Student: The target is a DUF6795 domain-containing protein from Vibrio, possibly just one domain of it: MLSASYPISGIADIISLSPNPNKVAPAVSGQLFENQQPVPGATVVRTIITNRTIVEIVKTDKNGYFKFTPFHYDFPIQTKSSDTIRSMINITAEYGKNSKAIWSSEHAGSHYLPFMPPAMKDLSCDMNESVNLYEFSSGYQQILPTRVTSVCQLSRE

The starting binder is a nanobody: DVQLVESGGGLVQPGGSLRLSCAASGFTISTAISGWFRQAPGKEREFIGAISPRSGNTYYAVSEKGRFTISRDNSKNTLYLQMNSLRPEDTAVYYCAASDTEYGSFDVDNIDYWGQGTLVTVSS

Folding the sequences together gives this model.
């Protein structure tokens, strides 16, 4: 393992990543079903909460597929003396007057976590399934696992 | 011609309630993403919440959850914001907002239509 005591990624990362955008949500792709039948034309809403809130709405296509592109903030120049940001990514499928969590998570920092892009790819979500709680390892010793609530079949790490 | 006209702002005491209305004309509000923003003096305009087209599901900024409720009356082509348990820090100009599409991003930089705003002052 890279030593947890290494000089911080802070200096090396800052030098190598100083102009990097703030990557707050990854691409998402998936397919929505009801009782194993694709659901076309359903509304899927992604809400990204950092120090700002962004709401994005898409529809499933004729075969029930939906996708969201990655979301990045511009490069804010900021020195936050005391701020600790927490981010939430919520994806909800609307079906009639009902809704189900496609993905609901919260994590420290503004950047999405490394497990998220692969876990948010090719989601398979059936509106008649139960919403389950999943835990993903952050890979860091001092950081608790990230909890994700989802009706979809997530790949567990 | 598209217009959004807010009404219902005013002076209210802390702990009070107020209902804002937004009458839409020139388009059907139920087919658009719509919602509310506010701007306190010296601050950036901030998202309060949005209501999805057709189904009417609502999505809120975390800080406002539980105190504010967005609703839509399709027969009157009108959007509402019910505000309860008001605090002095809720003092702001409140703006109705809408996009002219059924899907897409709903954030301050992508709003197609803004109302003129209505002032809410929370003071004893």
């Amino acid at each position: 393992m890279l030593s947890a005591s290494y000089p911080i990624s802070g200096i090396a990362d800052i030098i190598s990543l100083s102009p990097n955008p703030n990557k707050v949500a990854p691409a998402v792709s998936g397919q929505l079903f009801e009782n194993q039948q694709p659901v076309p034309g359903a509304t899927v809403v992604r809400t990204i909460i950092t120090n700002r809130t962004i709401v994005e709405i898409v529809k499933t296509d004729k075969n029930g597929y939906f996708k969201f592109t990655p979301f990045h903030y511009d490069f804010p120049i900021q020195t936050k003396s005391s701020d600790t940001i927490r981010s939430m990514i919520n994806i909800t499928a609307e079906y009639g007057k009902n809704s189900k969590a496609i993905w609901s998570s919260e994590h420290a920092g503004s950047h999405y976590l490394p497990f998220m892009p692969p876990a948010m790819k090719d989601l398979s979500c059936d509106m008649n399934e139960s919403v389950n709680l999943y835990e993903f390892s952050s890979g860091y010793q001092q950081i608790l696992p990230t909890r994700v609530t989802s009706v979809c079949q997530l790949s567990r790490e | 011609d598209v217009q959004l006209v807010e009404s219902g702002g005013g002076l209210v005491q802390p702990g009070g309630s107020l209902r804002l209305s937004c009458a839409a004309s020139g388009f059907t509000i139920s087919t658009a993403i719509s919602g509310w923003f506010r701007q306190a003096p010296g601050k950036e305009r901030e998202f309060i919440g949005a209501i999805s087209p057709r189904s009417g599901n609502t999505y809120y900024a975390v800080s406002e959850k539980g105190r504010f409720t967005i609703s839509r009356d399709n027969s009157k082509n009108t959007l509402y914001l019910q505000m309860n348990s008001l605090r002095p820090e809720d003092t702001a100009v409140y703006y109705c907002a809408a996009s002219d599409t059924e899907y897409g991003s709903f954030d301050v930089d992508n709003i197609d239509y803004w109302g003129q705003g209505t002032l809410v002052t929370v003071s004893s």

Where do they meet?

Tutor: Mostly along the target's strands. Its T53 to K59 stretch offers backbone hydrogen bonds at V55 and I57 to the binder's CDR3, with target R52 and K59 supplying positive charges at either end. CDR2 gathers around target E94 and reaches V45. Numbering is sequential along each chain, not an antibody scheme. All structures and binding effects here are computed predictions, not laboratory measurements.

Student: What happens in trial 1, with S52M/F106I?

Tutor: Predicted binding is reduced. In CDR2, S52 hydrogen-bonds to target E94, whereas methionine rests against target I57 instead. In CDR3, I106 keeps the backbone bond to target V55 and adds packing on V55 and I57. Framework contacts also appear, including a salt bridge from binder E44 to target R52. The lost hydrogen bond may outweigh these gains, but neither substitution is isolated.

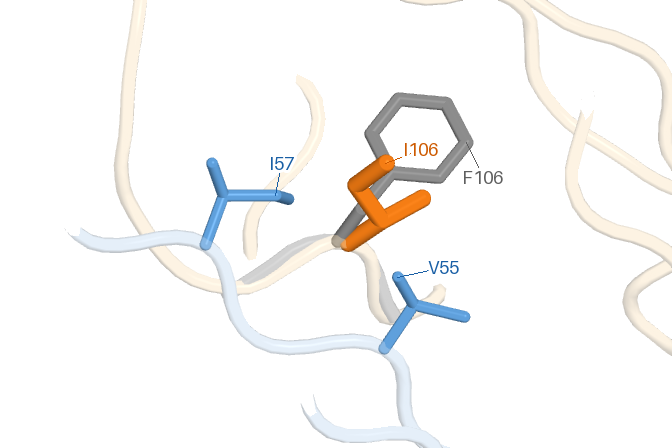
Binder F106I beside target V55 and I57, with the old side chain gray, the new one orange and target residues blue. These views use one predicted model apiece and draw its polar contacts as dashes; only those that persist from model to model count as bonds in the text.

Student: Trial 2 returns to the start. What does Y59F do?

Tutor: It is expected to reduce affinity greatly. In CDR2, Y59 lies against target V45 and hydrogen-bonds to E94. Phenylalanine keeps the ring but lacks the hydroxyl, and the binder can no longer be placed reliably, suggesting that this bond is an anchor.

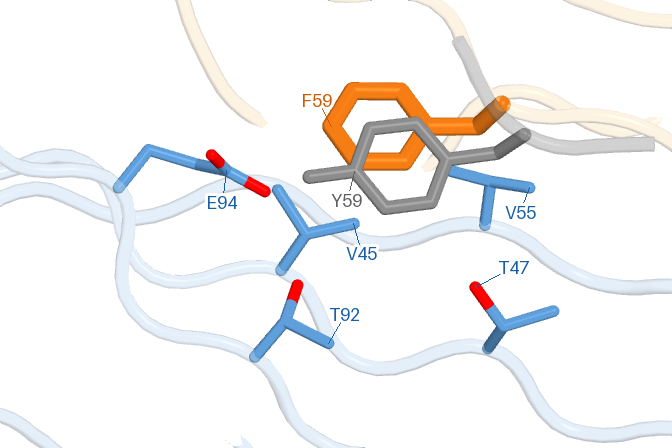
Binder Y59F with target V45, T92 and E94.

Student: And S52E in trial 3?

Tutor: Predicted binding falls sharply, with no dependable bound structure. A small hydrogen-bond donor to target E94 becomes a longer, negatively charged side chain, which plausibly repels its former partner.

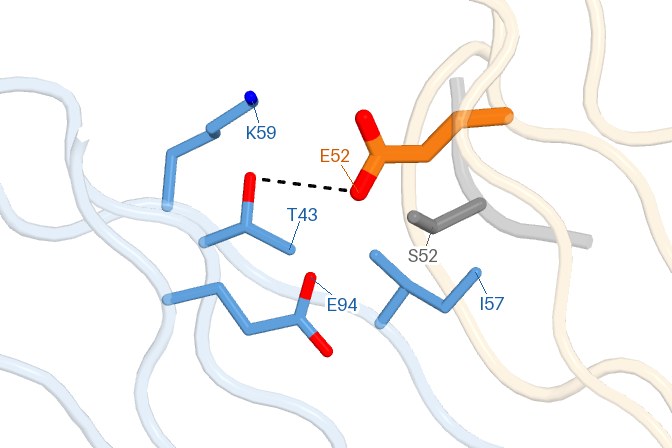
Binder S52E with target I57, K59 and E94.

Student: What about trial 4, I33L/G104D?

Tutor: Predicted binding is greatly reduced, and the pose becomes uncertain. Both original residues meet target I57: I33 in CDR1 through side-chain packing, G104 in CDR3 through a backbone hydrogen bond. Aspartate may crowd that close backbone approach, though this pair cannot apportion the loss.

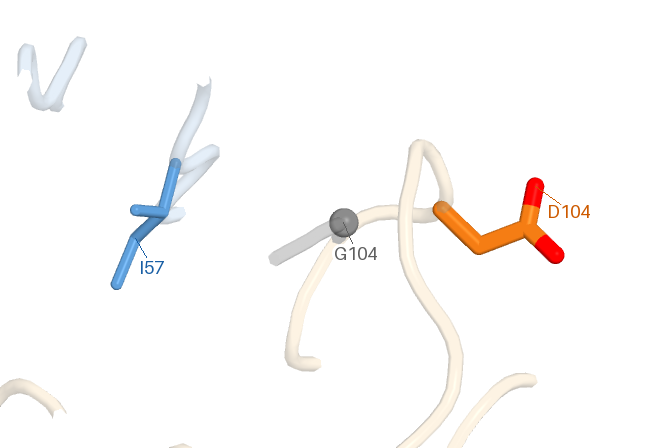
Binder G104D by target I57, laid onto the earlier design's pose.

Student: How does S55G/E102R/G104D/S105G fare in trial 5?

Tutor: Expected affinity drops steeply, and no convincing complex emerges. Glycine removes the hydroxyl that binder S55 offers target E94. Arginine replaces binder E102, which forms a salt bridge with target K59, with a like charge. G104D recurs, and replacing the lightly contacting S105 may loosen CDR3. Any of these could contribute.

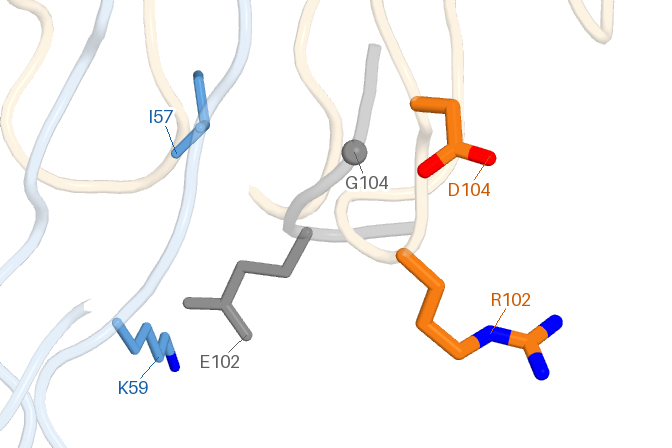
Binder E102R/G104D by target I57 and K59, laid onto the earlier design's pose.

Student: What comes of S55T/D100R in trial 6?

Tutor: Predicted binding is improved, and this replaces the start as the running best. In CDR2, T55 retains the hydrogen bond to target E94 while adding a methyl group, and binder Y59 gains packing against E94. Position 100 in CDR3 has no persistent target contact before or after. The loops may settle more favorably, but neither substitution can take the credit alone.

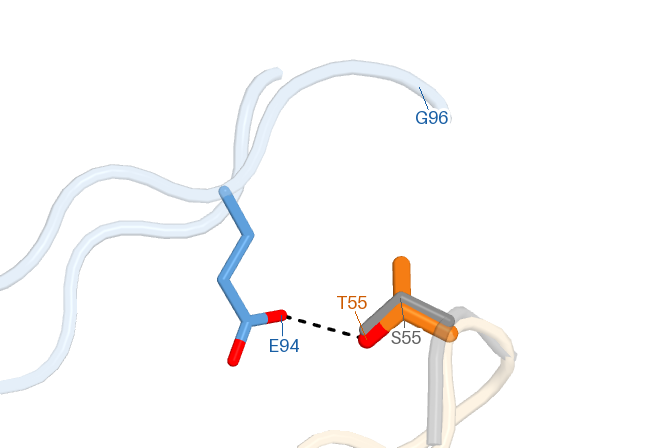
Binder S55T with target E94 and G96.

Student: On that background, what does Y59V/D109W do in trial 7?

Tutor: It is expected to reduce affinity severely, leaving the binder's placement unresolved. In the running best, Y59 contacts target V45, T92 and E94, while D109 in CDR3 forms a salt bridge with target R52. Valine lacks tyrosine's reach and hydroxyl, and tryptophan lacks the charge, so both loops probably lose support.

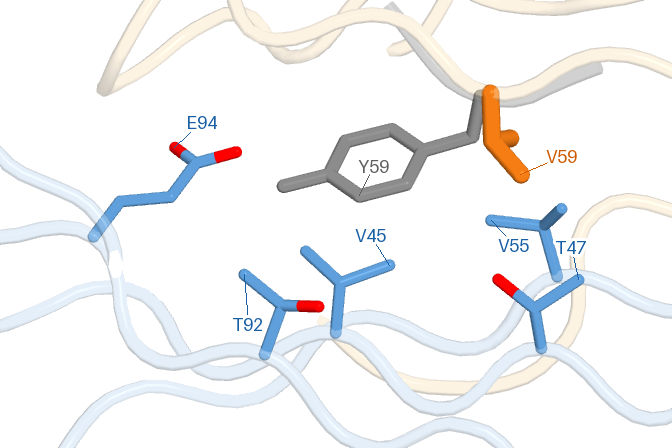
Binder Y59V by target V45, T92 and E94, laid onto the earlier design's pose.

Student: And trial 8, N57K?

Tutor: Predicted binding is essentially unchanged, so the substitution is not kept. In CDR2, N57 both hydrogen-bonds to and leans on target E94. Lysine gives up the bond and lies against target E94 and S99, with no salt bridge despite its charge. This particular hydrogen bond appears replaceable.

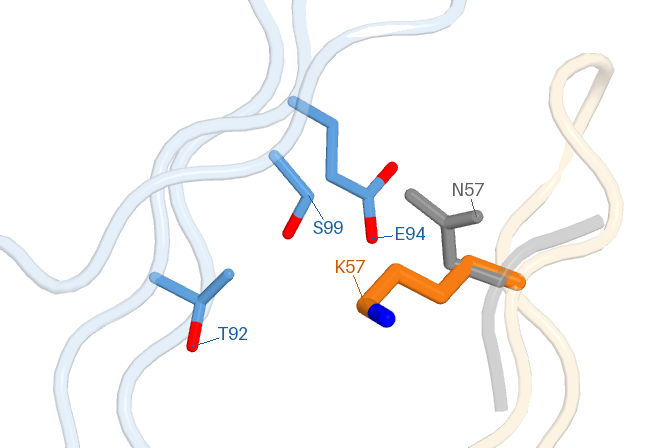
Binder N57K with target T92, E94 and S99.

Student: What follows from Y103M/G104W in trial 9?

Tutor: Predicted binding is much reduced, with no trustworthy pose. These CDR3 neighbors originally engage target I57, Y103 by packing and G104 through its backbone. Methionine removes an aromatic surface, while tryptophan adds bulk where the chains run close. Either could disturb the fit.

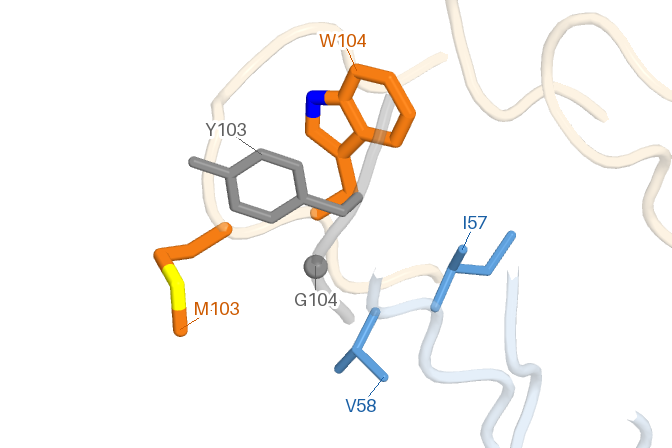
Binder Y103M/G104W by target I57 and V58, laid onto the earlier design's pose.

Student: How about E102Q/F106Y in trial 10?

Tutor: Expected affinity stays about level, and the running best stands. Binder Q102 loses the salt bridge to target K59 and only grazes I57. Binder Y106 keeps phenylalanine's backbone bond and packing with target V55, while binder T55 gains packing on target E94. The salt bridge seems dispensable, although compensation is possible.

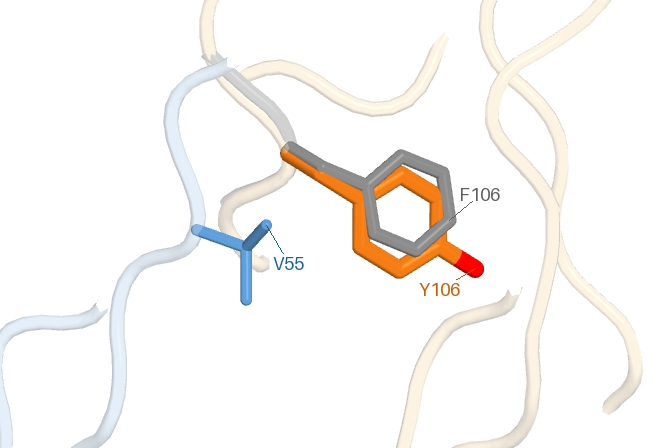
Binder F106Y with target V55.

Student: Trial 11 is G104W alone. What happens?

Tutor: Predicted binding is strongly reduced, and the complex is again poorly defined. Tryptophan is therefore damaging even with binder Y103 intact. Its bulk probably prevents the backbone from pairing with target I57.

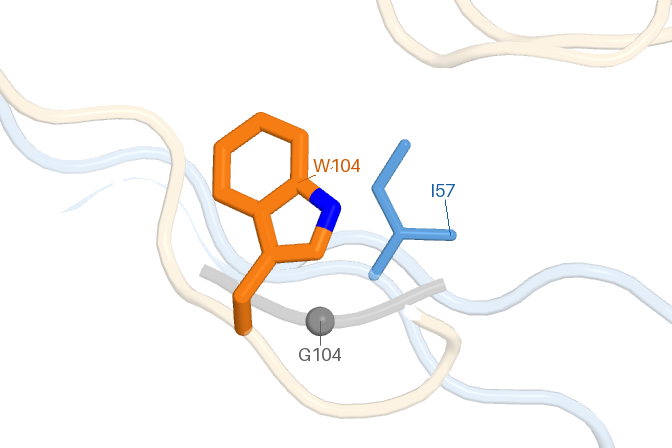
Binder G104W by target I57, laid onto the earlier design's pose.

Student: And G104V/S105Y in trial 12?

Tutor: This pair is expected to reduce affinity greatly, and it yields no reliable arrangement. Binder S105 only brushes target I54, V55 and E56, and tyrosine would need much more room. Even valine may obstruct the neighboring backbone bond to target I57, though the effects cannot be separated.

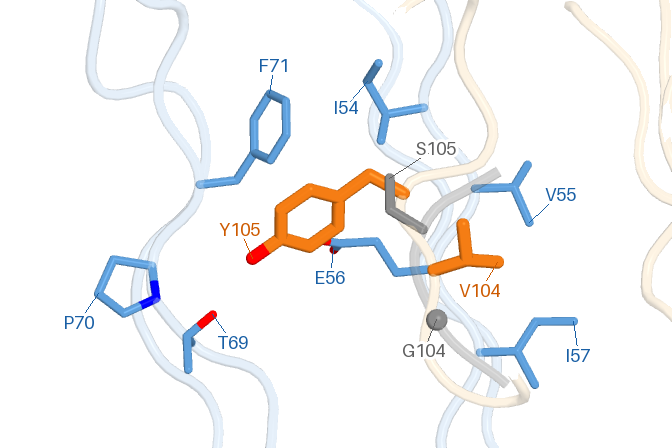
Binder G104V/S105Y by target I54 to I57 and F71, laid onto the earlier design's pose.

Student: What does trial 13 show for N57I/Y59A?

Tutor: Predicted binding drops heavily, with the docking left uncertain. Both CDR2 side chains lose their ability to hydrogen-bond to target E94, and alanine also removes the ring covering target V45 and T92. Given Y59F, losing the tyrosine is the likelier cause.

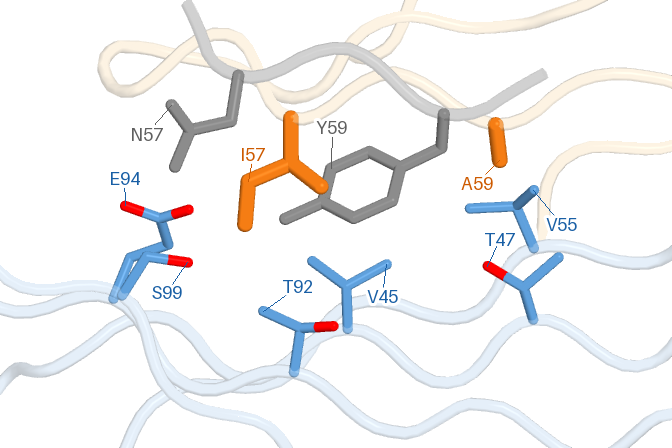
Binder N57I/Y59A with target V45, T92, E94 and S99.

Student: And I33L by itself, in trial 14?

Tutor: It is expected to reduce affinity. Leucine still touches target I57, but binder Y59 loses its packing against target E94. The differently branched side chain may shift the fit. The loss is milder than with I33L/G104D, which points to the aspartate as an additional burden there, although the backgrounds differ.

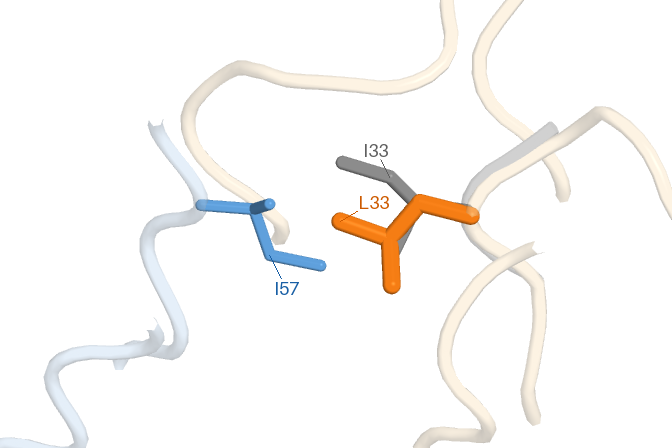
Binder I33L with target I57.

Student: What about N57F in trial 15?

Tutor: It is expected to enhance affinity, and it joins S55T/D100R in the running best. Phenylalanine gives up the hydrogen bond to target E94 but spreads across E94, K97, N98 and S99. A broad ring can rest on the carbon portions of polar residues, which apparently outweighs both the missing bond and binder Y59's lost packing on E94.

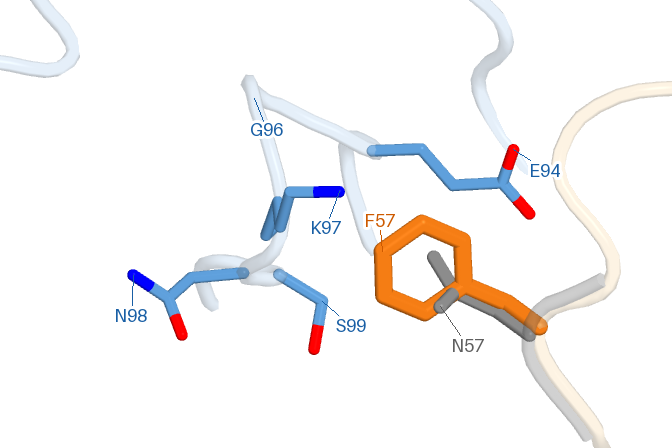
Binder N57F with target E94, K97, N98 and S99.

Student: How does G104K fare in trial 16?

Tutor: Predicted binding is greatly reduced. The backbone bond to target I57 disappears, and lysine merely skims target V55 and E56. Binder F57 loses contact with target K97 and N98, while binder R54 comes close to the like-charged target K59. A side chain here seems to disturb CDR2 as well as CDR3.

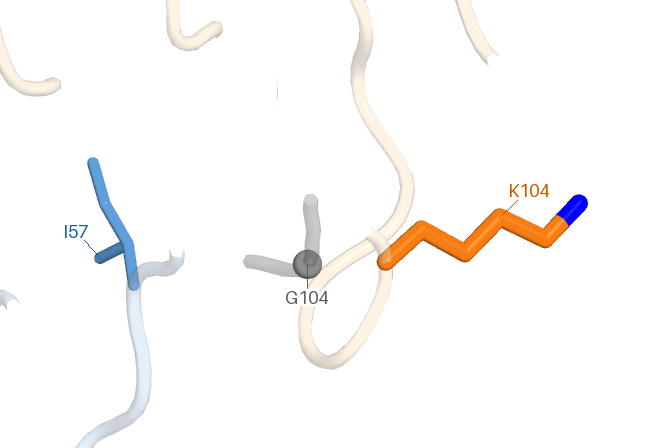
Binder G104K with target I57.

Student: And trial 17, A32N/S34T/S99V/S105T?

Tutor: Predicted binding is improved, and all four enter the running best. In CDR3, T105 sits against target E56, where serine makes only glancing contact. Binder T55 gains packing on target E94, and binder D107 recovers the salt bridge to target R52 seen at the start. Binder positions 32 and 34 in CDR1 and 99 in CDR3 have no lasting target contact either way. T105 offers the most direct explanation, but the others could help by shaping the loops.

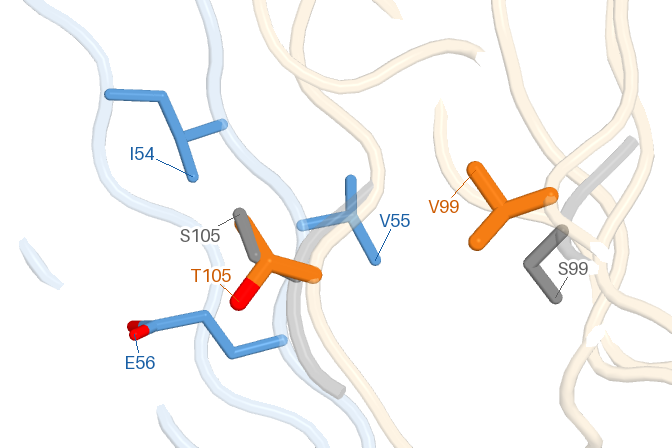
Binder S99V/S105T with target I54, V55 and E56.

Student: What does F57I do in trial 18?

Tutor: Predicted binding is about unchanged, so phenylalanine stays. Isoleucine keeps the packing on target E94 but not on K97, N98 or S99. The contacts do not explain why that costs so little, and it cautions against crediting phenylalanine's advantage entirely to its wider reach.

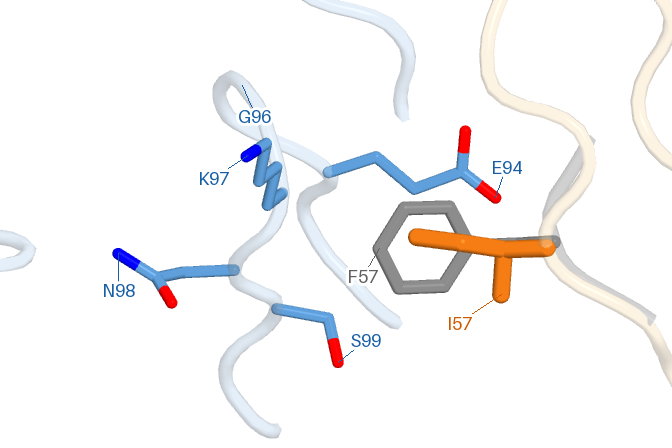
Binder F57I with target E94, K97, N98 and S99.

Student: Which design is best overall?

Tutor: The one from trial 17, carrying A32N/S34T/S55T/N57F/S99V/D100R/S105T. Its predicted binding is greatly improved over the start, and its interface is modelled with confidence: DVQLVESGGGLVQPGGSLRLSCAASGFTISTNITGWFRQAPGKEREFIGAISPRTGFTYYAVSEKGRFTISRDNSKNTLYLQMNSLRPEDTAVYYCAAVRTEYGTFDVDNIDYWGQGTLVTVSS

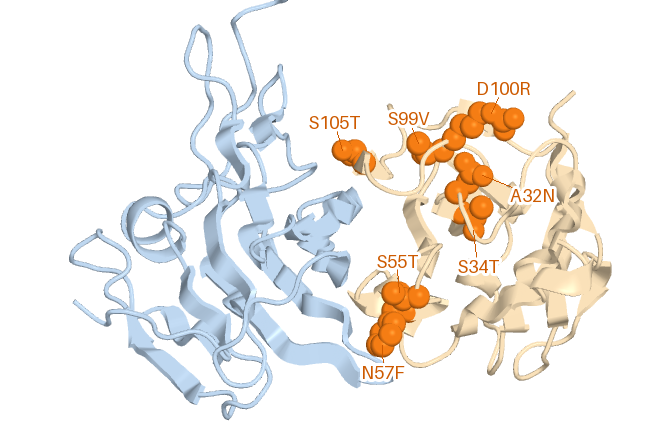
The whole final complex, with the target pale blue, the binder pale orange and side chains that differ from the start as orange spheres.

Student: So what does this target want from a binder?

Tutor: The predictions favor two anchors. One is CDR3 backbone pairing, from binder G104 and F106 to target I57 and V55. Position 104 appears to need glycine, whereas 106 seems to accept tyrosine too. Around that pairing, binder I33, preferred over leucine, and Y103 cover target I57, and binder T105 meets target E56.

The other is CDR2 around target E94, with hydroxyl groups from binder S52, T55 and especially Y59, plus a hydrophobic side chain, phenylalanine or isoleucine, at 57. In support, binder D107 and D109 pair with target R52, framework F47 covers target T53 and V55, and framework V62 meets target I49, though no trial isolates these contacts.

The predictions argue against adding a side chain at binder 104, removing the hydroxyl of Y59, or putting an acid at binder 52. They favor adding packing only where both anchors stay intact.